Biochemist: How does a binder cover exposed hydrophobic side chains while satisfying the charges and backbone groups around them? That is the problem at this site on the PH domain of human beta-1-syntrophin.

The target is: EIRHLGWLAEKVPGESKKQWKPALVVLTEKDLLIYDSMPRRKEAWFSPVHTYPLLATRLVHSGPGKGSPQAGVDLSFATRTGTRQGIETHLFRAETSRDLSHWTRSIVQGCH

The starting minibinder, 93 residues long, is: SENDRRFRRLMRRMRREIEGDHGRLFRAIERYYEHLKREGTPEAVRRFIDIAEDMLNFLVEALRAGEAKPADFPEMFVFVLKQAGFDITPFLQ

Predicted complex (target, then binder):
């Protein structure tokens, strides 16, 4: 069951400097789903490029939220997901401090 | 109510931002909203508005980036709402 969705920028791992790519991110009751482009058909919604189970995921970094004197200075957040191959850290960037607050709050609630 | 004010603002924005003839979809959303107010909880109503707003924000950004066309909107909106627990299909006419 979808709880929240929207565009975020996701940091491209292992490549040259500072590459951020747009991603559609979908938060469900159980997973954080990543799509590298808009699903155009129903079937594409079932084929995310990544699935991060919330049971194995934690929020490990978040810039200051809406209402902070420092709001807007750092619009990124990071999650850490345990997988069969090890621990993966994923970095995301929101467009506004309001969006950042909404994402981080929603993710923390989903990890409970 | 606050939900009603928020929902009216959302629908006004949706009509402004989405090009093309989508009246059938907009009426279905409005009818479903009234249904949900009668049959659901205030929390369910807030969730519906939240998801509908998420979808509108997502689509506006996708249109700006050239990732979507207005014709993609009705089917995708109905599908995503259904995946969020809100099946508006019976309200399309």
């Amino acid at each position: 069951e979808i709880r929240h969705l929207g565009w975020l920028a996701e940091k491209v791992p292992g490549e040259s400097k500072k590459q951020w790519k747009p991603a559609l991110v979908v938060l469900t009751e159980k997973d954080l789903l990543i799509y590298d482009s808009m699903p155009r058909r129903k079937e594409a919604w079932f084929s995310p490029v990544h699935t991060y189970p919330l049971l194995a995921t934690r929020l490990v970094h978040s810039g200051p939220g809406k209402g902070s004197p420092q709001a807007g200075v750092d619009l990124s957040f990071a999650t850490r997901t345990g997988t069969r191959q090890g621990i993966e850290t994923h970095l995301f960037r929101a467009e506004t401090s309001r969006d950042l607050s909404h994402w981080t709050r929603s993710i923390v609630q989903g990890c409970h | 109510s606050e939900n009603d004010r928020r929902f009216r603002r959302l629908m006004r924005r949706m009509r402004r931002e989405i090009e093309g003839d989508h009246g059938r979809l907009f009426r279905a959303i409005e009818r479903y909203y009234e249904h949900l107010k009668r049959e659901g909880t205030p929390e369910a109503v807030r969730r519906f508005i939240d998801i509908a707003e998420d979808m509108l924000n997502f689509l506006v950004e996708a249109l700006r980036a050239g990732e979507a066309k207005p014709a993609d909107f009705p089917e995708m909106f109905v599908f995503v709402l259904k995946q969020a627990g809100f099946d508006i299909t019976p309200f399309l006419q």

Structural biologist: All structures and effects here come from computation, not experiment. Each step mutates the template, meaning the best binder design so far.

Biochemist: Good or bad for binding: F58Y, E67D, F79S and Q83N together?

Structural biologist: Very bad, by prediction. Binder Phe58 lies against target Trp7, Leu24 and Met38, and binder Phe79 against target Lys42, Trp45 and Phe46. The mutant cannot be placed reliably. Burying a hydroxyl or losing a ring could be costly, but no mutation is isolated.

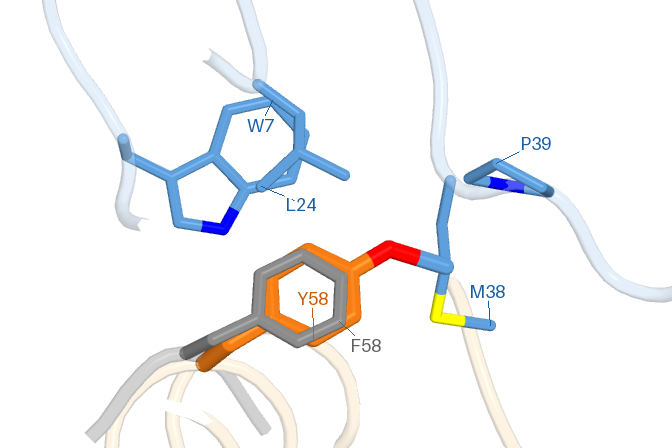
F58Y, with the old side chain gray, the new one orange, and target Trp7, Leu24 and Met38 blue. The close-ups each come from a single predicted structure, whose polar contacts are dashed; some don't hold up in repeat predictions, and the text doesn't count them.

Biochemist: Should D72E go into the affinity-maturation round?

Structural biologist: Optional; predicted binding seems unaffected. Either acid on helix 4 forms a salt bridge with target Arg40, so the extra methylene appears tolerated. The template stays.

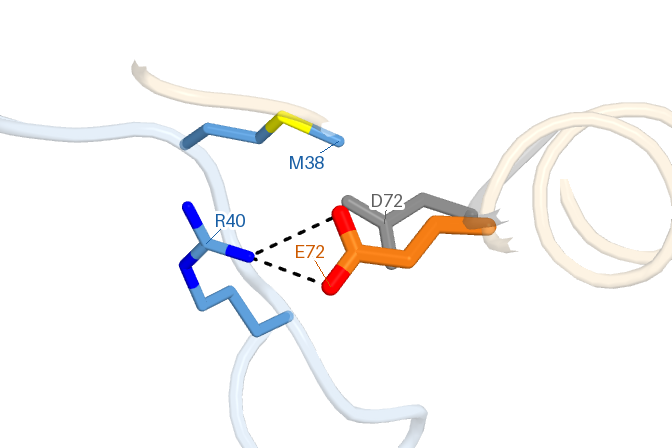
D72E beside target Met38 and Arg40.

Biochemist: Do R47Q, D54W, E61F and K69Q make this a better binder?

Structural biologist: No, a far worse one in the model, with no trustworthy bound arrangement. Binder Asp54 hydrogen-bonds to target His4 and the Leu5 backbone. Bulky tryptophan may disrupt that, outweighing any relief of repulsion between binder Arg47 and target Arg3, or binder Glu61 and target Glu95, though the four effects cannot be separated.

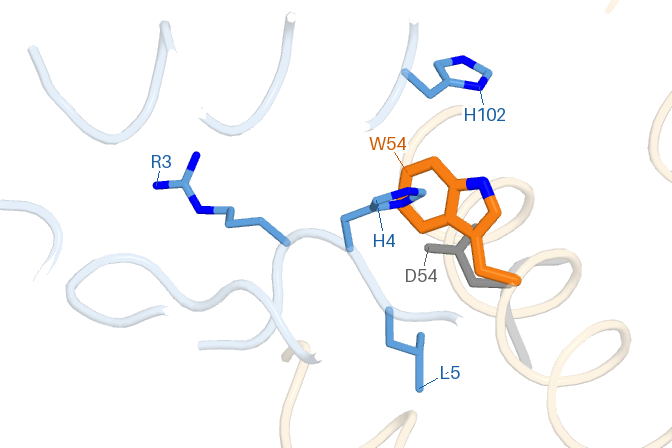
D54W with target Arg3, His4 and Leu5.

Biochemist: Can E61I with M76I be regarded as beneficial for engaging the target?

Structural biologist: Yes, the pair is predicted to be beneficial and enters the template. Binder Ile61 still touches target Trp7, without putting a negative charge near Glu95. Binder Ile76 keeps target Met38 but loses Trp45, while binder Phe58 gains target Leu5. Reduced repulsion is plausible, though either mutation could be responsible.

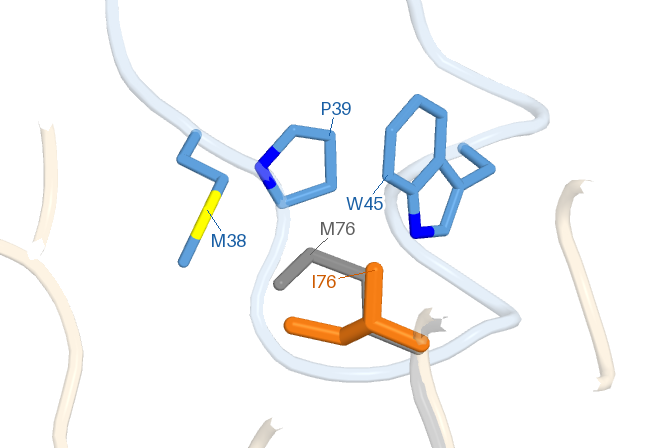
M76I with target Met38, Pro39 and Trp45.

Biochemist: Are F58W and A84Y good or bad for binding?

Structural biologist: Bad, by a wide computed margin. Binder Phe58 is already surrounded by five hydrophobic target residues, and binder Ala84 meets target Ile2. Larger rings may not fit, although there is no dependable mutant complex to inspect.

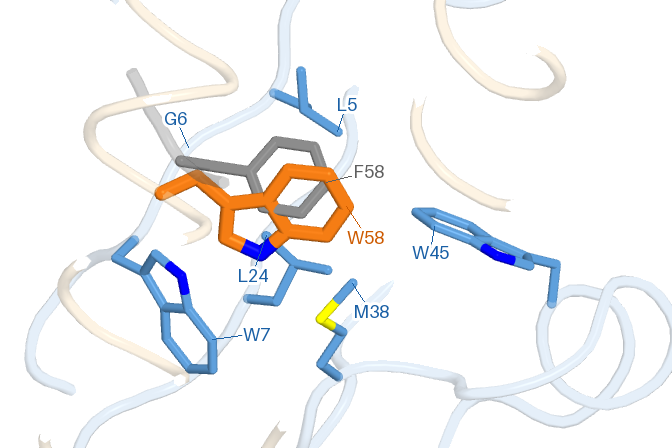
F58W amid target Leu5, Trp7, Leu24, Met38 and Trp45.

Biochemist: Does I61Q belong in the maturation round?

Structural biologist: Not on this prediction; it seems to undermine binding, so Ile61 stays. Glutamine still touches target Trp7 but is more polar. Binder Ile51, Asp54 and Phe58 lose packing against target Ile2, His4 and Leu5, respectively, and new contacts with target Ser37 and Lys42 apparently fail to compensate.

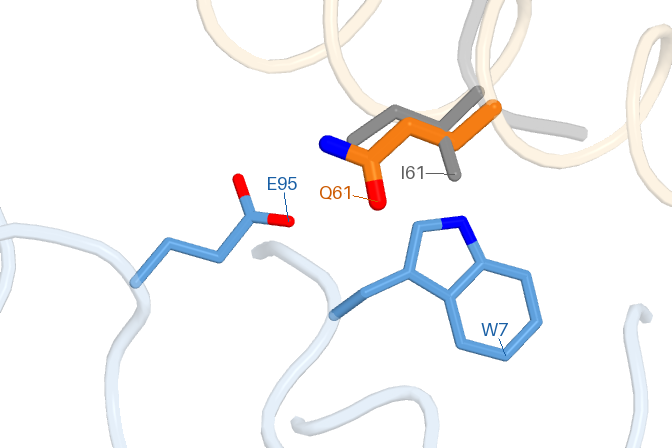
I61Q near target Trp7 and Glu95.

Biochemist: Is the binder better with M55A, L59F, I61Q and D72E?

Structural biologist: Yes, it is predicted to be, and all four join the template. Their target partners are unchanged: Ala55 grazes Leu5, Phe59 meets Met38, Gln61 meets Trp7, and Glu72 pairs with Arg40. Since I61Q alone hurts and D72E alone is neutral, Ala55 or Phe59 may supply the gain, perhaps through an aromatic ring against methionine sulfur. The contacts don't settle it.

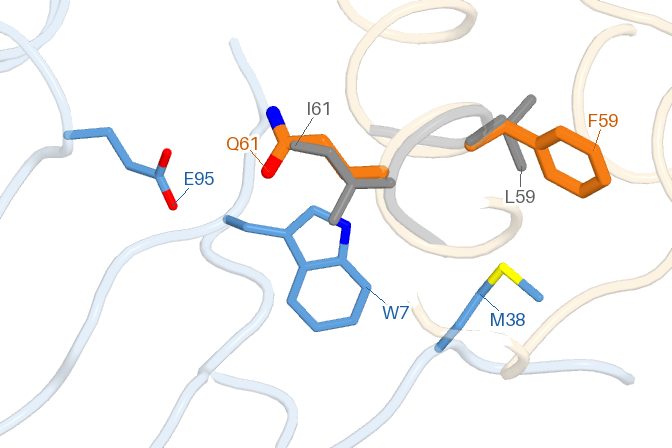
I61Q and L59F with target Trp7, Met38 and Glu95.

Biochemist: Is V45A beneficial for engagement?

Structural biologist: No, it is computed to be inconsequential and is left out. Neither side chain at this helix 3 position has a lasting target contact. Binder Arg47 loses a salt bridge to target Glu1, and binder Asp54 its packing against target His4, without evident cost.

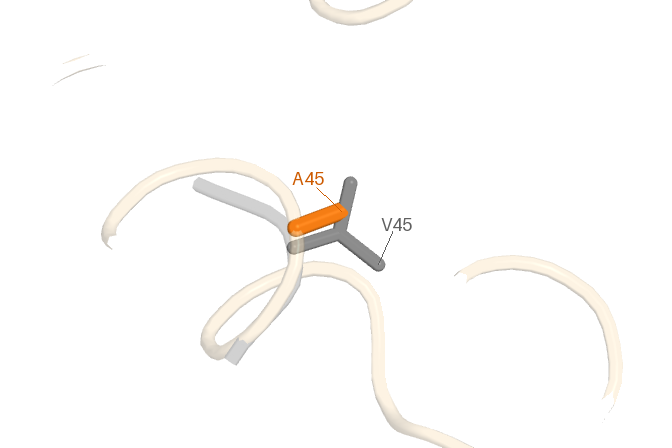
V45A, with no target residue near enough to draw.

Biochemist: Good or bad: A68L, V80W, Q83L and A84L?

Structural biologist: Bad; predicted binding falls sharply, and no convincing complex emerges. In the template, binder Ala68 touches target Met38, binder Val80 sits against target Leu5 and Trp45, and binder Gln83 and Ala84 meet target Ile2. Added bulk probably crowds one or more of these spots.

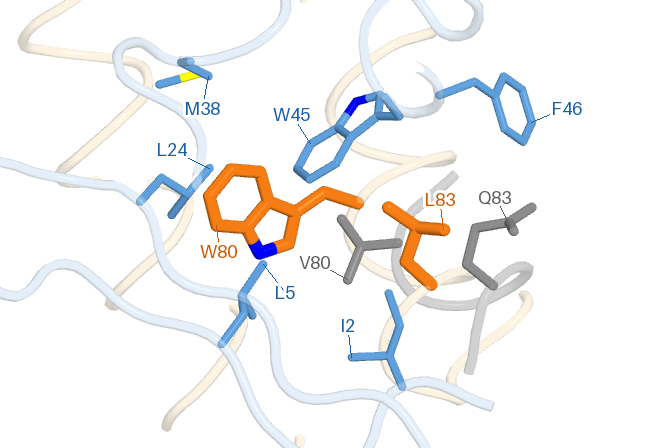
V80W and Q83L with target Ile2, Leu5 and Trp45.

Biochemist: Should A84L alone go into maturation?

Structural biologist: No; it is expected to undermine binding severely, leaving the binder's placement uncertain. Alanine's methyl rests against target Ile2, apparently without room for leucine. This could suffice to explain the previous step, though it doesn't clear the other mutations there.

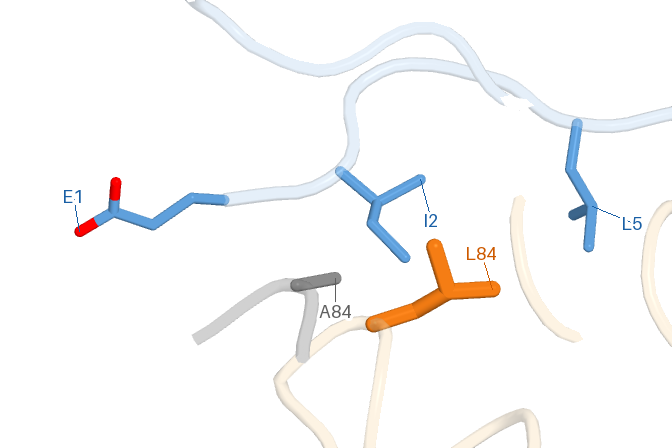
A84L beside target Glu1, Ile2 and Leu5.

Biochemist: Does F58V make this a better binder?

Structural biologist: Yes, in the model it does, giving a new template. Valine keeps target Leu5, Trp7, Leu24 and Met38, plus the backbone hydrogen bond with Trp7, and trades Trp45 for Gly6. Binder Ala62 replaces Ala68 against target Met38, while binder Asp54 loses packing against target His4. The smaller side chain may let helix 3 settle more comfortably.

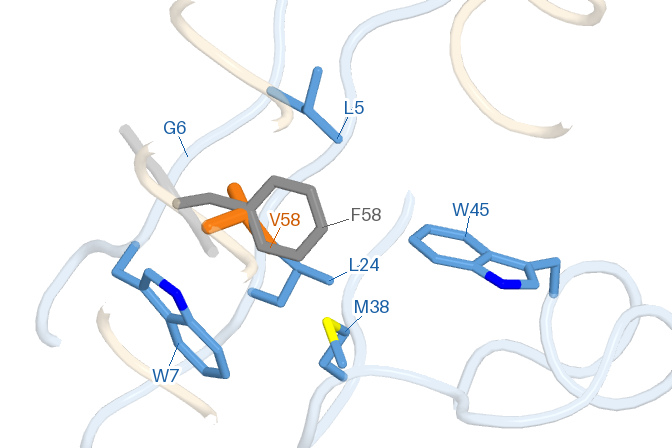
F58V among target Leu5, Gly6, Trp7, Leu24, Met38 and Trp45.

Biochemist: Can A52G, Q61R, E67Q and K69D be considered beneficial?

Structural biologist: No, together they are predicted to be inconsequential, so the template stands. Binder Arg61 keeps target Trp7 and adds a salt bridge to Glu95, but binder Gln67 loses the backbone hydrogen bond to target Arg40. These effects may cancel. Binder positions 52 and 69 make little or no contact either way.

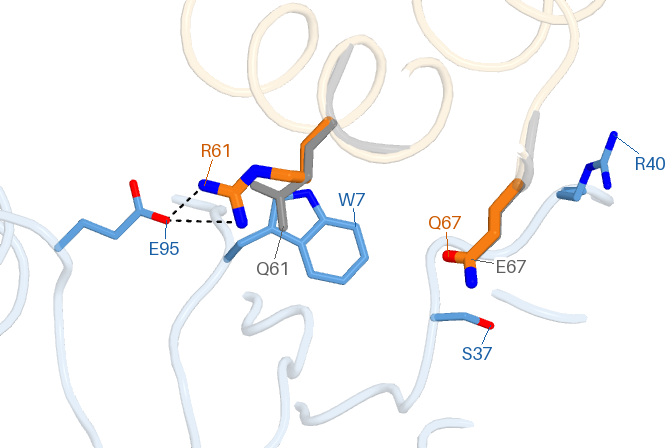
Q61R and E67Q with target Trp7, Ser37, Arg40 and Glu95.

Biochemist: Is E67R good or bad for binding?

Structural biologist: Neither, by prediction, and it isn't kept. This loop residue's hydrogen bond to target Arg40 survives charge reversal, presumably because it uses backbone. Binder Ile76 also gains contact with that arginine, to no clear benefit.

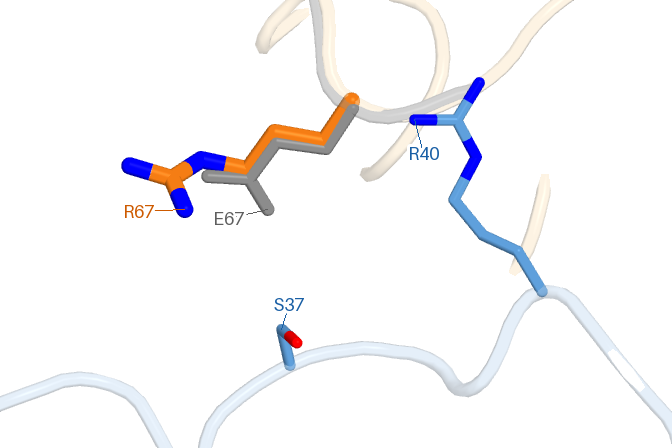
E67R near target Ser37 and Arg40.

Biochemist: Should D54H go into the maturation round?

Structural biologist: Optional; modelled binding seems unaffected, and Asp54 remains. Histidine hydrogen-bonds to target His4 and packs against it, but gives up the bond to the Leu5 backbone. Binder Ile51 loses target Ile2 and Arg3, perhaps offset by new contacts with target Glu1 and Arg40.

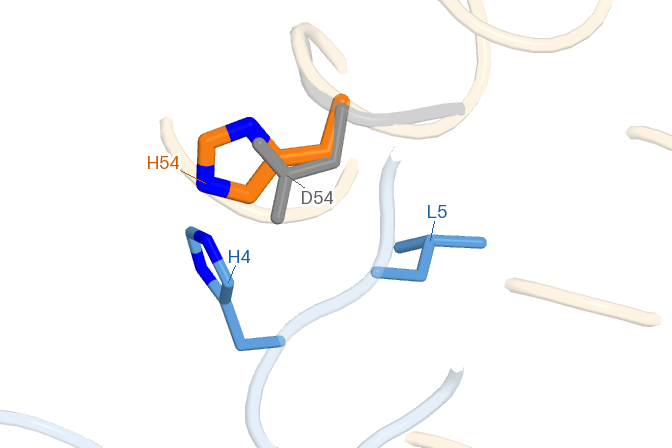
D54H beside target His4 and Leu5.

Biochemist: Which design comes out best overall?

Structural biologist: The one carrying M55A, F58V, L59F, E61Q, D72E and M76I. It has a confidently modelled interface and far better predicted binding than the start: SENDRRFRRLMRRMRREIEGDHGRLFRAIERYYEHLKREGTPEAVRRFIDIAEDALNVFVQALRAGEAKPAEFPEIFVFVLKQAGFDITPFLQ

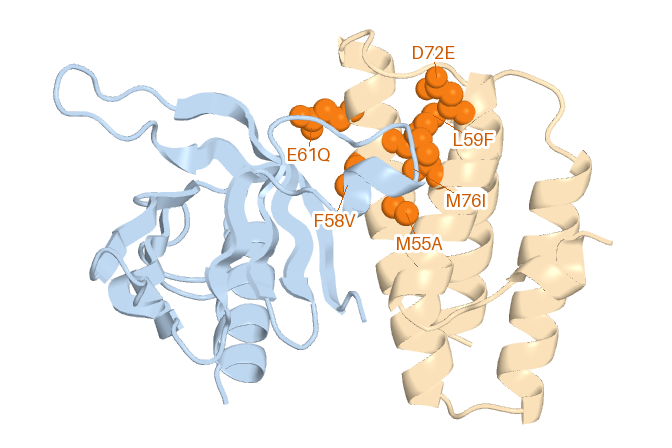
The final complex, with the target pale blue, the binder pale orange, and side chains differing from the start as orange spheres.

Biochemist: So what does this target want from a binder?

Structural biologist: The predictions favor a closely fitted hydrophobic face on two helices. On helix 3, that means compact Val58 against target Leu5, Gly6, Trp7 and Leu24, Ile51 against target Ile2 and Arg3, and Phe59 and Ala62 against target Met38. On helix 4, nonpolar Ile76 and Val80 cover target Met38, Leu5 and Trp45, aromatic Phe79 meets target Lys42, Trp45 and Phe46, and small Ala84 fits against target Ile2.

Around that face, they favor a hydrogen-bonding side chain at binder position 54 for target His4, an acid at 72 for target Arg40, and backbone hydrogen bonds from 58, 67 and 83. Binder position 61 reaches target Trp7 with varied side chains, though an acid near target Glu95 is probably best avoided. The clearest warning is against bulk at binder position 84. Larger rings at 58, tryptophan at 54 or 80, and serine at 79 are also suspect, but appear only alongside other mutations.